# Nanobody recognition of a mixed greasy and charged surface on a gamma-glutamylcyclotransferase

The site examined here poses a two-sided chemical problem. Helices offer a nonpolar patch of alanine, proline, phenylalanine and leucine, while arginines and acidic residues crowd its edges. A binder must bury greasy side chains against the patch and still answer charges of both signs around it. The target is a putative gamma-glutamylcyclotransferase from Deinococcus, and the binder is a nanobody. All structures and binding outcomes below are computed predictions, not laboratory measurements.

Target sequence: MTVPVAVPGIGPLTTVFVYGTLMPGERNAGVAARGGTFTAQPATLRGHRLLHLTPEAYPAVIPGIAQDFVLGHALTYTPADWHAALPFLDALEGTEETPPLYTREQVELDVEGGQLLPAWVYLYARADRLEQPGADAIASGDWREAPDRMRPRPSDR

Starting nanobody sequence: EVQLVESGGGLVQPGGSLRLSCAASGSISSINIMAWYRQAPGKGRELVAGIIRGRSPIYADSVKGRFTISRDNAKNTLYLQMNSLRPEDTAVYYCAFFSREEPGDDVEEYWGQGTLVTVSS

Here is the predicted structure of the unmutated complex.
């Protein structure tokens, strides 16, 4: 009797969970489309905690306890577009900075119909920043409720 | 503010070559992504190639091996060398820059007016 070898983990995921400025209706929503074509659906990321960063005016999502959750959208790119979309999103999320702003991780989302949908998510990577003032929990899990989430456009400064 | 002006489009036979240029003016010190897009008649605008800070260039599958994106930092100019052109490459080509001043800022998009490439025998 043999025990199966563990299968390597990354399947062909073309879905990313967005919970901040890239959400439909938010200030960077158009930028997600610049990497490729996708469909969007509401989704919930459980076991994770949503924070709002002041004065940065953007969210931080980190692992939390079982009761924590984050509301957002699953953006599912076409397979043809995904290979270009991924590095595009990674660049905009600062994953290659030193230290990284966000890291990309694999999670499971709750979507309508009770299904679990595997997806990528960008989790906030600067733990020392979260120990400083201006990192405040958003208990509803909905970043659209964050105070001061809008920033002046550069042309308005 | 960044302004982008494309040039180098024209009429070319199948199998031919063109080099597109995108001259950038204004402050571009915070540019994260520089890209070429194209839009064929009756179709949506699609990504052709991109230069991403800190990564190898990216290409659409349909142009990989035939097109080369490059940048001349001294001249603030983005290029697209297009070889082995095909009729399906016929489109208006747009230069686009994407920037943010700090990690997590709003992403600003800058677009040129486009340059027409026609590939026909």
């Amino acid at each position: 009797m043999t025990v199966p070898v563990a299968v390597p983990g990354i399947g062909p995921l073309t879905t990313v969970f967005v919970y901040g400025t890239l959400m439909p209706g938010e200030r960077n929503a158009g930028v997600a489309a610049r990497g490729g074509t996708f469909t969007a659906q509401p989704a919930t990321l459980r076991g994770h905690r949503l924070l709002h960063l002041t004065p940065e005016a953007y969210p931080a999502v980190i692992p939390g306890i079982a009761q924590d959750f984050v509301l957002g959208h699953a953006l599912t790119y076409t397979p043809a577009d995904w290979h270009a979309a991924l590095p595009f999103l990674d660049a905009l999320e600062g994953t290659e900075e030193t230290p990284p702003l966000y890291t990309r991780e694999q999670v499971e989302l709750d979507v309508e119909g009770g299904q679990l949908l595997p997806a990528w998510v960008y989790l906030y990577a600067r733990a020392d920043r979260l120990e400083q003032p201006g990192a405040d929990a958003i208990a509803s899990g909905d970043w659209r409720e964050a105070p001061d989430r809008m920033r002046p456009r550069p042309s308005d400064r | 503010e960044v302004q982008l002006v494309e040039s180098g489009g024209g009429l070319v036979q199948p199998g031919g070559s063109l080099r597109l240029s995108c001259a950038a003016s204004g402050s571009i010190s915070s540019i994260n992504i520089m890209a070429w897009y194209r839009q064929a008649p009756g179709k949506g605008r699609e990504l052709v190639a991109g230069i991403i800070r800190g990564r190898s260039p990216i290409y659409a599958d349909s142009v990989k091996g035939r097109f080369t994106i490059s940048r001349d930092n001294a001249k603030n100019t983005l290029y697209l060398q297009m070889n082995s052109l095909r009729p399906e490459d016929t489109a208006v080509y747009y230069c686009a820059f994407f920037s943010r001043e700090e990690p997590g800022d709003d992403v600003e998009e800058y677009w040129g007016q486009g340059t027409l490439v026609t590939v026909s025998s």

In the starting model, binder I33 (CDR1), I52 and I58 (CDR2) and F98 (CDR3) cover the nonpolar patch around target F88. Binder R55 pairs with target D90 and E96. In CDR3, R100 pairs with target E97, E101 with R157, D105 with R151, D106 with R27 and E109 with R34. Each variant below changes the best design so far, which at first is this starting nanobody.

## 1. R100->K + E101->L

If R100->K + E101->L is made in CDR3, the binder is predicted to bind the target worse. R100 originally packs on target L92, hydrogen-bonds to its backbone and forms a salt bridge with target E97; K100 keeps no steady contact. E101 gives up its salt bridge with target R157, and L101 packs on target L92 instead. The pose shifts, and binder E109 loses its contacts with target R34. Lost charge pairing probably contributes, but the two mutations cannot be separated. The starting design stays the best.

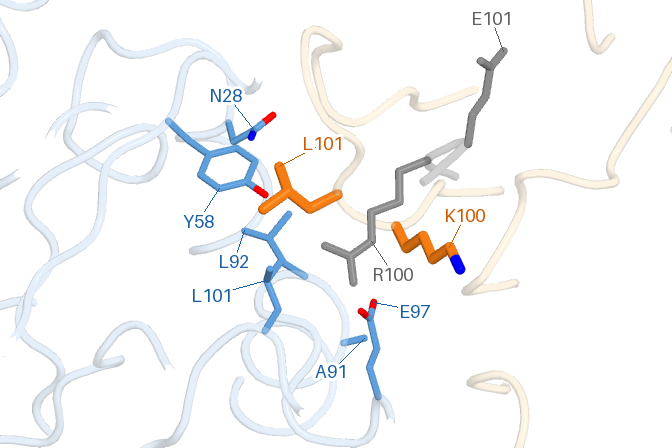
R100->K + E101->L near target N28, Y58, A91, L92, E97 and L101, with the old side chains in gray, the new ones in orange, the target's residues in blue, and the old binder laid onto the new pose. These views use one predicted model apiece and draw its polar contacts as dashes; the description keeps to bonds found in a majority of the models.

## 2. D106->P

In the D106->P variant, the predicted interaction with the target is preserved, at about the same strength. D106, in CDR3, packs on target R27 and forms a salt bridge with it. P106 has no charge to offer, but it packs on R27, R151, P152 and R153 of the target. Nearby, binder E102 and D105 gain salt bridges with target R151 and R157. These new contacts may offset the lost charge pair. The mutation is not carried forward.

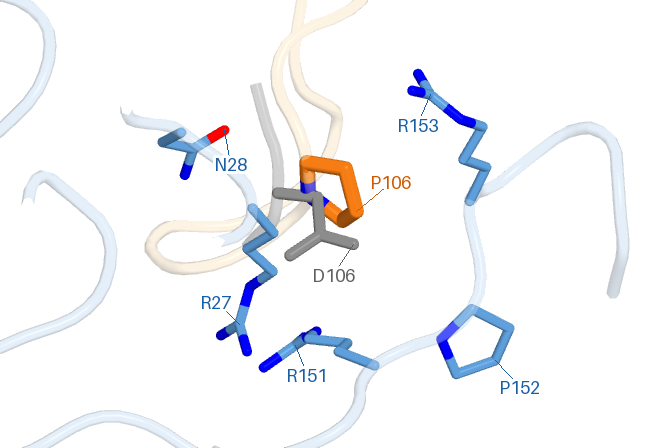
D106->P with target residues R27, N28, R151, P152 and R153.

## 3. F98->Y + E101->I

F98->Y + E101->I likely makes the binder, relative to the best design so far, a looser binder in the model. F98 sits in CDR3 and packs on target R34 and F88, while E101 pairs with target R157. The new side chains are not placed reliably enough for their contacts to be read. Tyrosine adds a polar hydroxyl where the old ring meets a greasy surface, and isoleucine removes a negative charge facing an arginine; either could hurt, and this variant does not say which. The best design is unchanged.

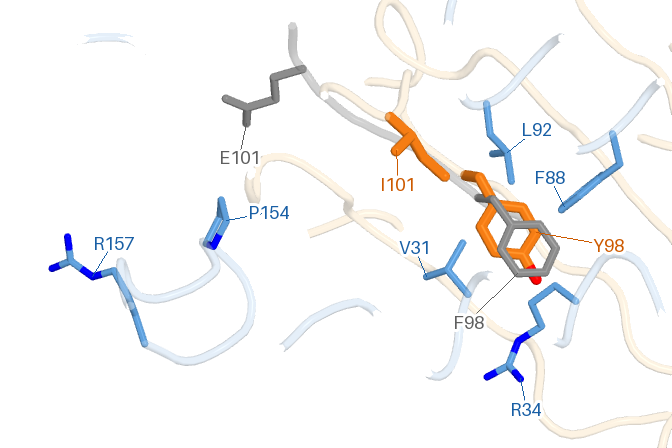
F98->Y + E101->I with target residues V31, R34, F88, L92, P154 and R157.

## 4. E108->D

E108->D yields a binder that is predicted to grip the target about as firmly as the best design so far. E108 lies late in CDR3 and makes only marginal contact with target R153; D108 makes no steady contact at all. Both side chains are acidic, and so little interaction is at stake that a neutral result is unsurprising. The mutation is not carried forward.

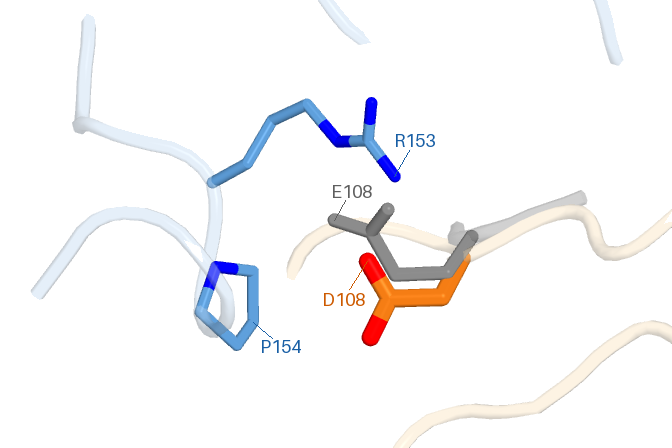
E108->D with target residues R153 and P154.

## 5. R100->F

If R100->F is made, the binder is predicted to bind the target better. R100 gives up its hydrogen bond to the backbone of target L92 and its salt bridge with target E97. In exchange, F100 packs on target A91 and L92. Elsewhere, binder L47 (framework) gains packing on target A84 and F88, and P103 gains packing on G94, while I33 and V107 lose contact with L92 and R55 loses contact with P87. The likely reason is that a large nonpolar ring suits this greasy stretch better than a charged side chain does. F100 is carried forward into a new best design.

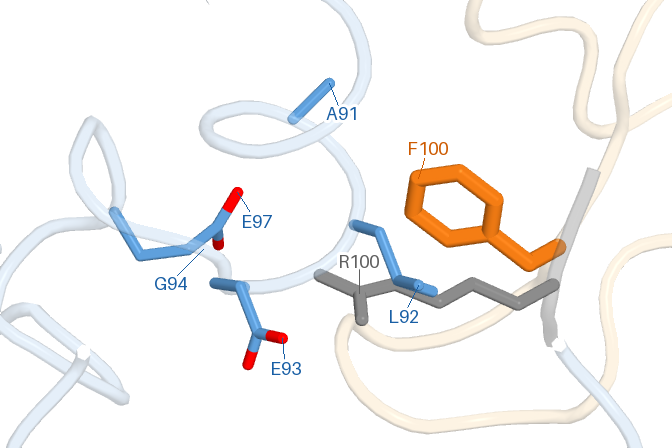
R100->F with target residues A91, L92, E93, G94 and E97.

## 6. E109->L

In the E109->L variant, the interaction with the target is predicted to be greatly weakened. E109, at the end of CDR3, both packs on target R34 and forms a salt bridge with it. Leucine's position in the model is too uncertain to assign contacts. The simplest inference is that an uncharged side chain cannot replace the negative charge that answers R34. E109 stays.

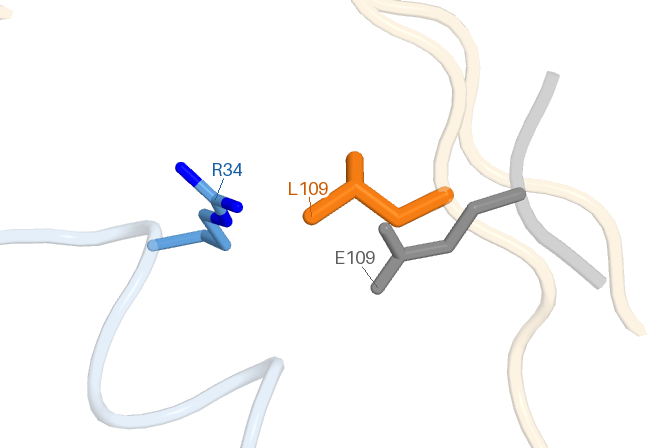
E109->L with target residue R34.

## 7. F98->I + E108->D

F98->I + E108->D likely makes the binder, relative to the best design so far, a tighter binder by prediction. I98 packs on the same two target residues as F98 did, R34 and F88. Residue 108 has no steady contact before or after. Binder I52 gains packing on target F88 and W111 (framework) on R34, while L47 loses A84. A smaller nonpolar side chain may let these neighbors settle closer. E108->D alone was neutral in the starting design, which points toward I98, though F98->I is not tested by itself. Both mutations are carried forward, beside F100.

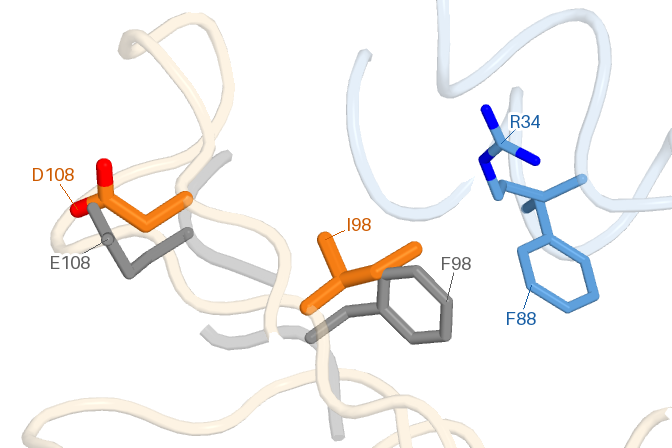
F98->I + E108->D with target residues R34 and F88.

## 8. D105->F

D105->F yields a binder that, compared to the best design so far, is predicted to grip the target less firmly. D105, in CDR3, touches the target through a backbone hydrogen bond to N28. F105 keeps that bond and adds packing on target Y58. The contacts therefore do not explain the loss; an extra aromatic contact is evidently no guarantee of a better prediction. D105 stays.

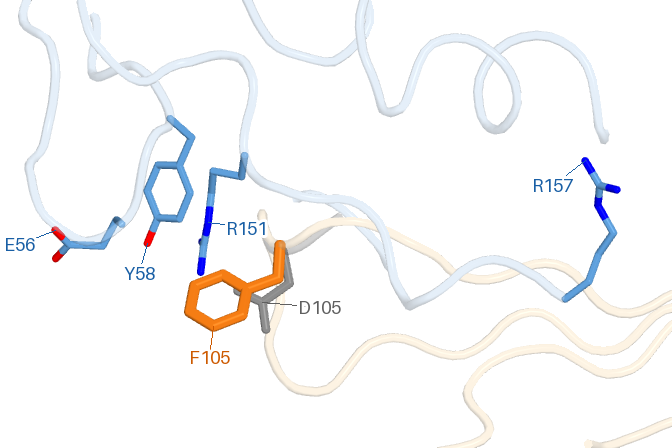
D105->F with target residues E56, Y58, R151 and R157.

## 9. I33->V

If I33->V is made in CDR1, the binder is predicted to bind the target far worse. Both side chains pack on target F88, but with valine in place binder I98 loses its own packing there, while L47 gains contact with target G35. Valine is smaller, so it may fill the space by F88 less completely. The size of the drop still exceeds what the listed contacts would suggest. I33 stays.

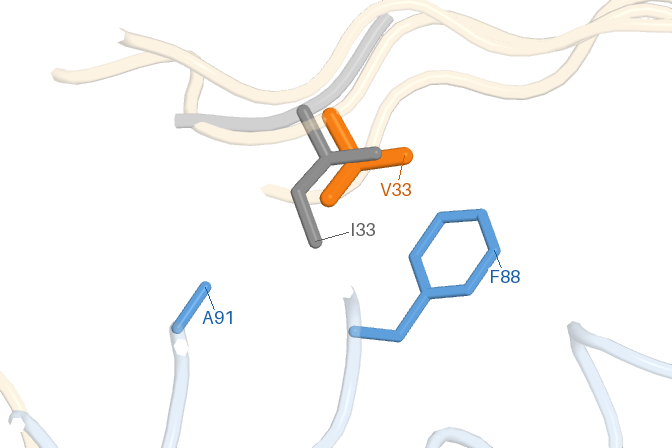
I33->V with target residues F88 and A91.

## 10. V107->A

In the V107->A variant, the interaction with the target is predicted to be strengthened. V107, in CDR3, packs on target N28 and V31 and makes a backbone hydrogen bond to N28. A107 keeps the hydrogen bond and loses the packing. The contacts alone do not account for the gain, although the smaller side chain may relieve crowding. A107 joins F100, I98 and D108 in a new best design.

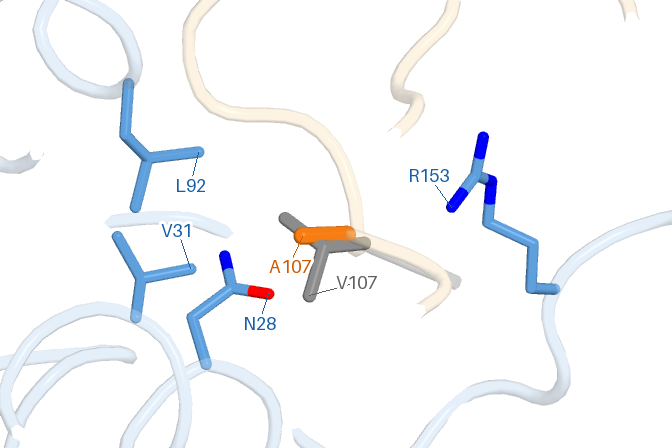
V107->A with target residues N28, V31, L92 and R153.

## 11. P103->V

P103->V likely makes the binder, relative to the best design so far, a much looser binder in the model. P103, in CDR3, packs on target G94 and E97; V103 keeps G94 but exchanges E97 for L101. The neighboring binder residue G104 also loses its backbone-to-backbone hydrogen bond with target L92, which is the most plausible cause of the drop. P103 stays.

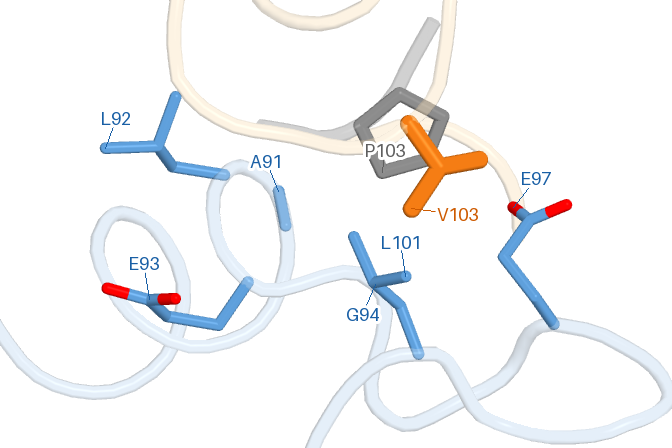
P103->V with target residues A91, L92, E93, G94, E97 and L101.

## 12. I52->L + D106->E

I52->L + D106->E yields a binder that, compared to the best design so far, is predicted to grip the target less firmly. In CDR2, L52 packs on target P87 and F88 just as I52 did. In CDR3, E106 still packs on target R27 but loses the salt bridge that D106 makes. That lost pairing is a possible reason, yet the change in shape at position 52 cannot be ruled out. Neither mutation is kept.

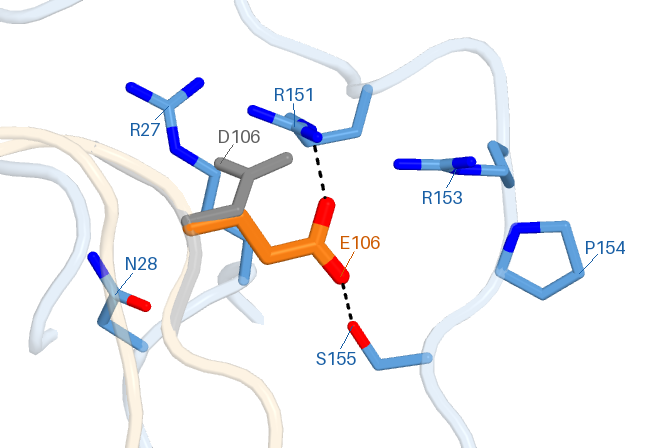
The D106->E change with target residues R27, N28, R151, R153, P154 and S155.

## 13. S29->Q

If S29->Q is made in CDR1, the binder is predicted to bind the target about equally well. Neither serine nor glutamine makes steady contact with the target, so exchanging one polar side chain for a longer one has little to act on. S29 stays.

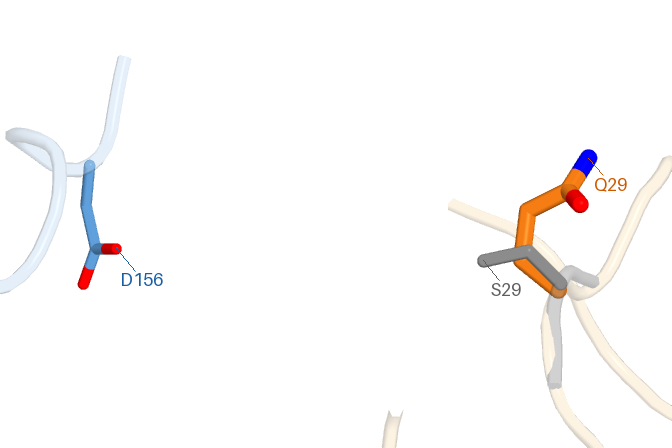
S29->Q with target residue D156.

## 14. I98->A

In the I98->A variant, the interaction with the target is predicted to be greatly weakened. I98 packs on target R34 and F88; A98 keeps only a marginal contact with R34. Binder F100 loses target A91, and W111 loses R34. Binder F97 gains a backbone hydrogen bond to R34, without rescuing the prediction. Alanine is probably too small to cover F88. I98 stays.

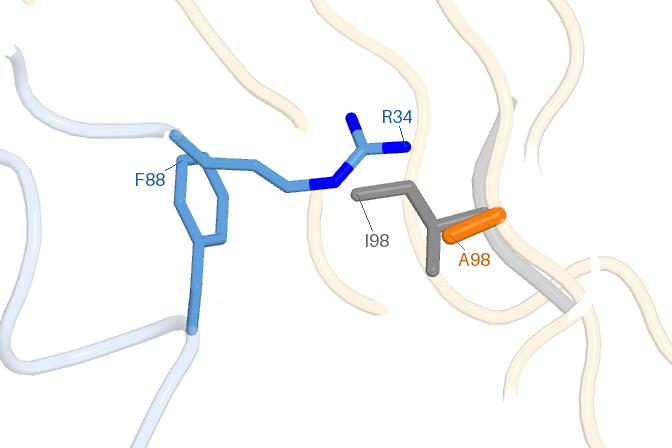
I98->A with target residues R34 and F88.

## 15. I98->Q

I98->Q likely makes the binder, relative to the best design so far, a much looser binder by prediction. Q98 still packs on target R34 but no longer on F88, and binder W111 again loses R34, while L47 gains A84. Glutamine is long enough to reach, so its polarity is the likelier fault beside a greasy phenylalanine. I98 stays.

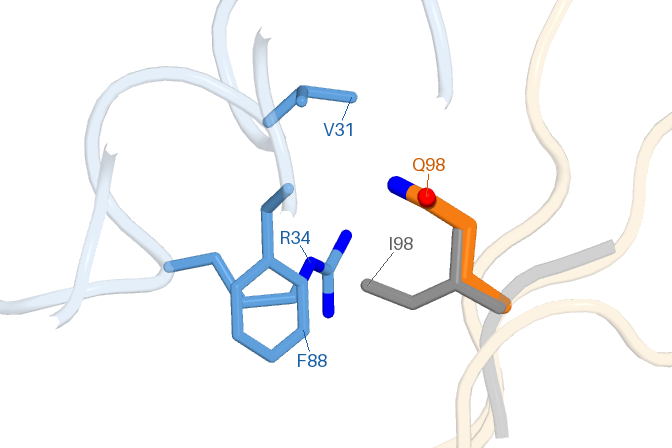
I98->Q with target residues V31, R34 and F88.

## 16. S99->R

S99->R yields a binder that is predicted to grip the target about as firmly as the best design so far. S99 lies in CDR3 between two contacting residues, yet neither it nor R99 makes steady contact with the target. The added positive charge finds no partner in the model. S99 stays.

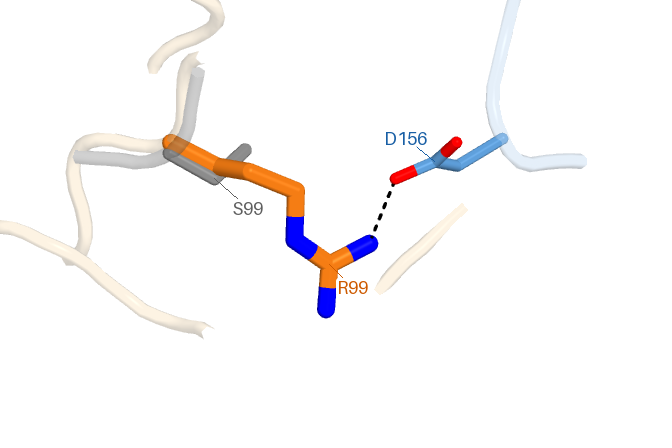
S99->R with target residue D156.

## The resulting design

The best design overall carries F98->I, R100->F, V107->A and E108->D, and is predicted to bind far better than the starting nanobody.

Final nanobody sequence: EVQLVESGGGLVQPGGSLRLSCAASGSISSINIMAWYRQAPGKGRELVAGIIRGRSPIYADSVKGRFTISRDNAKNTLYLQMNSLRPEDTAVYYCAFISFEEPGDDADEYWGQGTLVTVSS

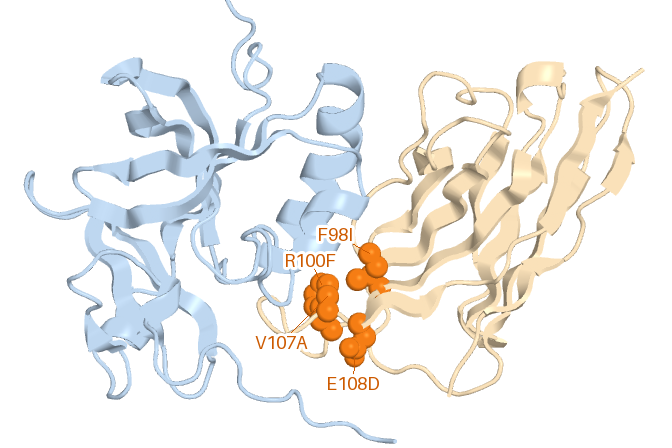
The whole final complex, with the target in pale blue, the binder in pale orange and the side chains that differ from the start as orange spheres.

## What this target wants from a binder

The predictions favor a nonpolar core set against target F88, A91 and L92. Position 98 needs a mid-sized, branched nonpolar side chain: isoleucine serves well, whereas alanine and glutamine fare far worse. Tyrosine there also accompanies a loss, though alongside a change at 101. Position 100 favors phenylalanine over arginine, and lysine does not help in the one combination that includes it. Position 33 favors isoleucine over even the slightly smaller valine.

Around this core, charge matters at particular points. Position 109 calls for an acidic side chain facing target R34. Aspartate at 106 pairs with target R27, but the need is less certain: proline is tolerated in the starting design, and glutamate is tested only together with a change at 52. Replacing E101 accompanies a loss twice, never in isolation.

The CDR3 backbone matters too. P103 is best kept, along with the neighboring G104 hydrogen bond to target L92. Alanine suits position 107, where the backbone bond to target N28 survives, and phenylalanine is best avoided at 105. Positions 29, 99 and 108 make little contact, and the changes tried there alone are neutral.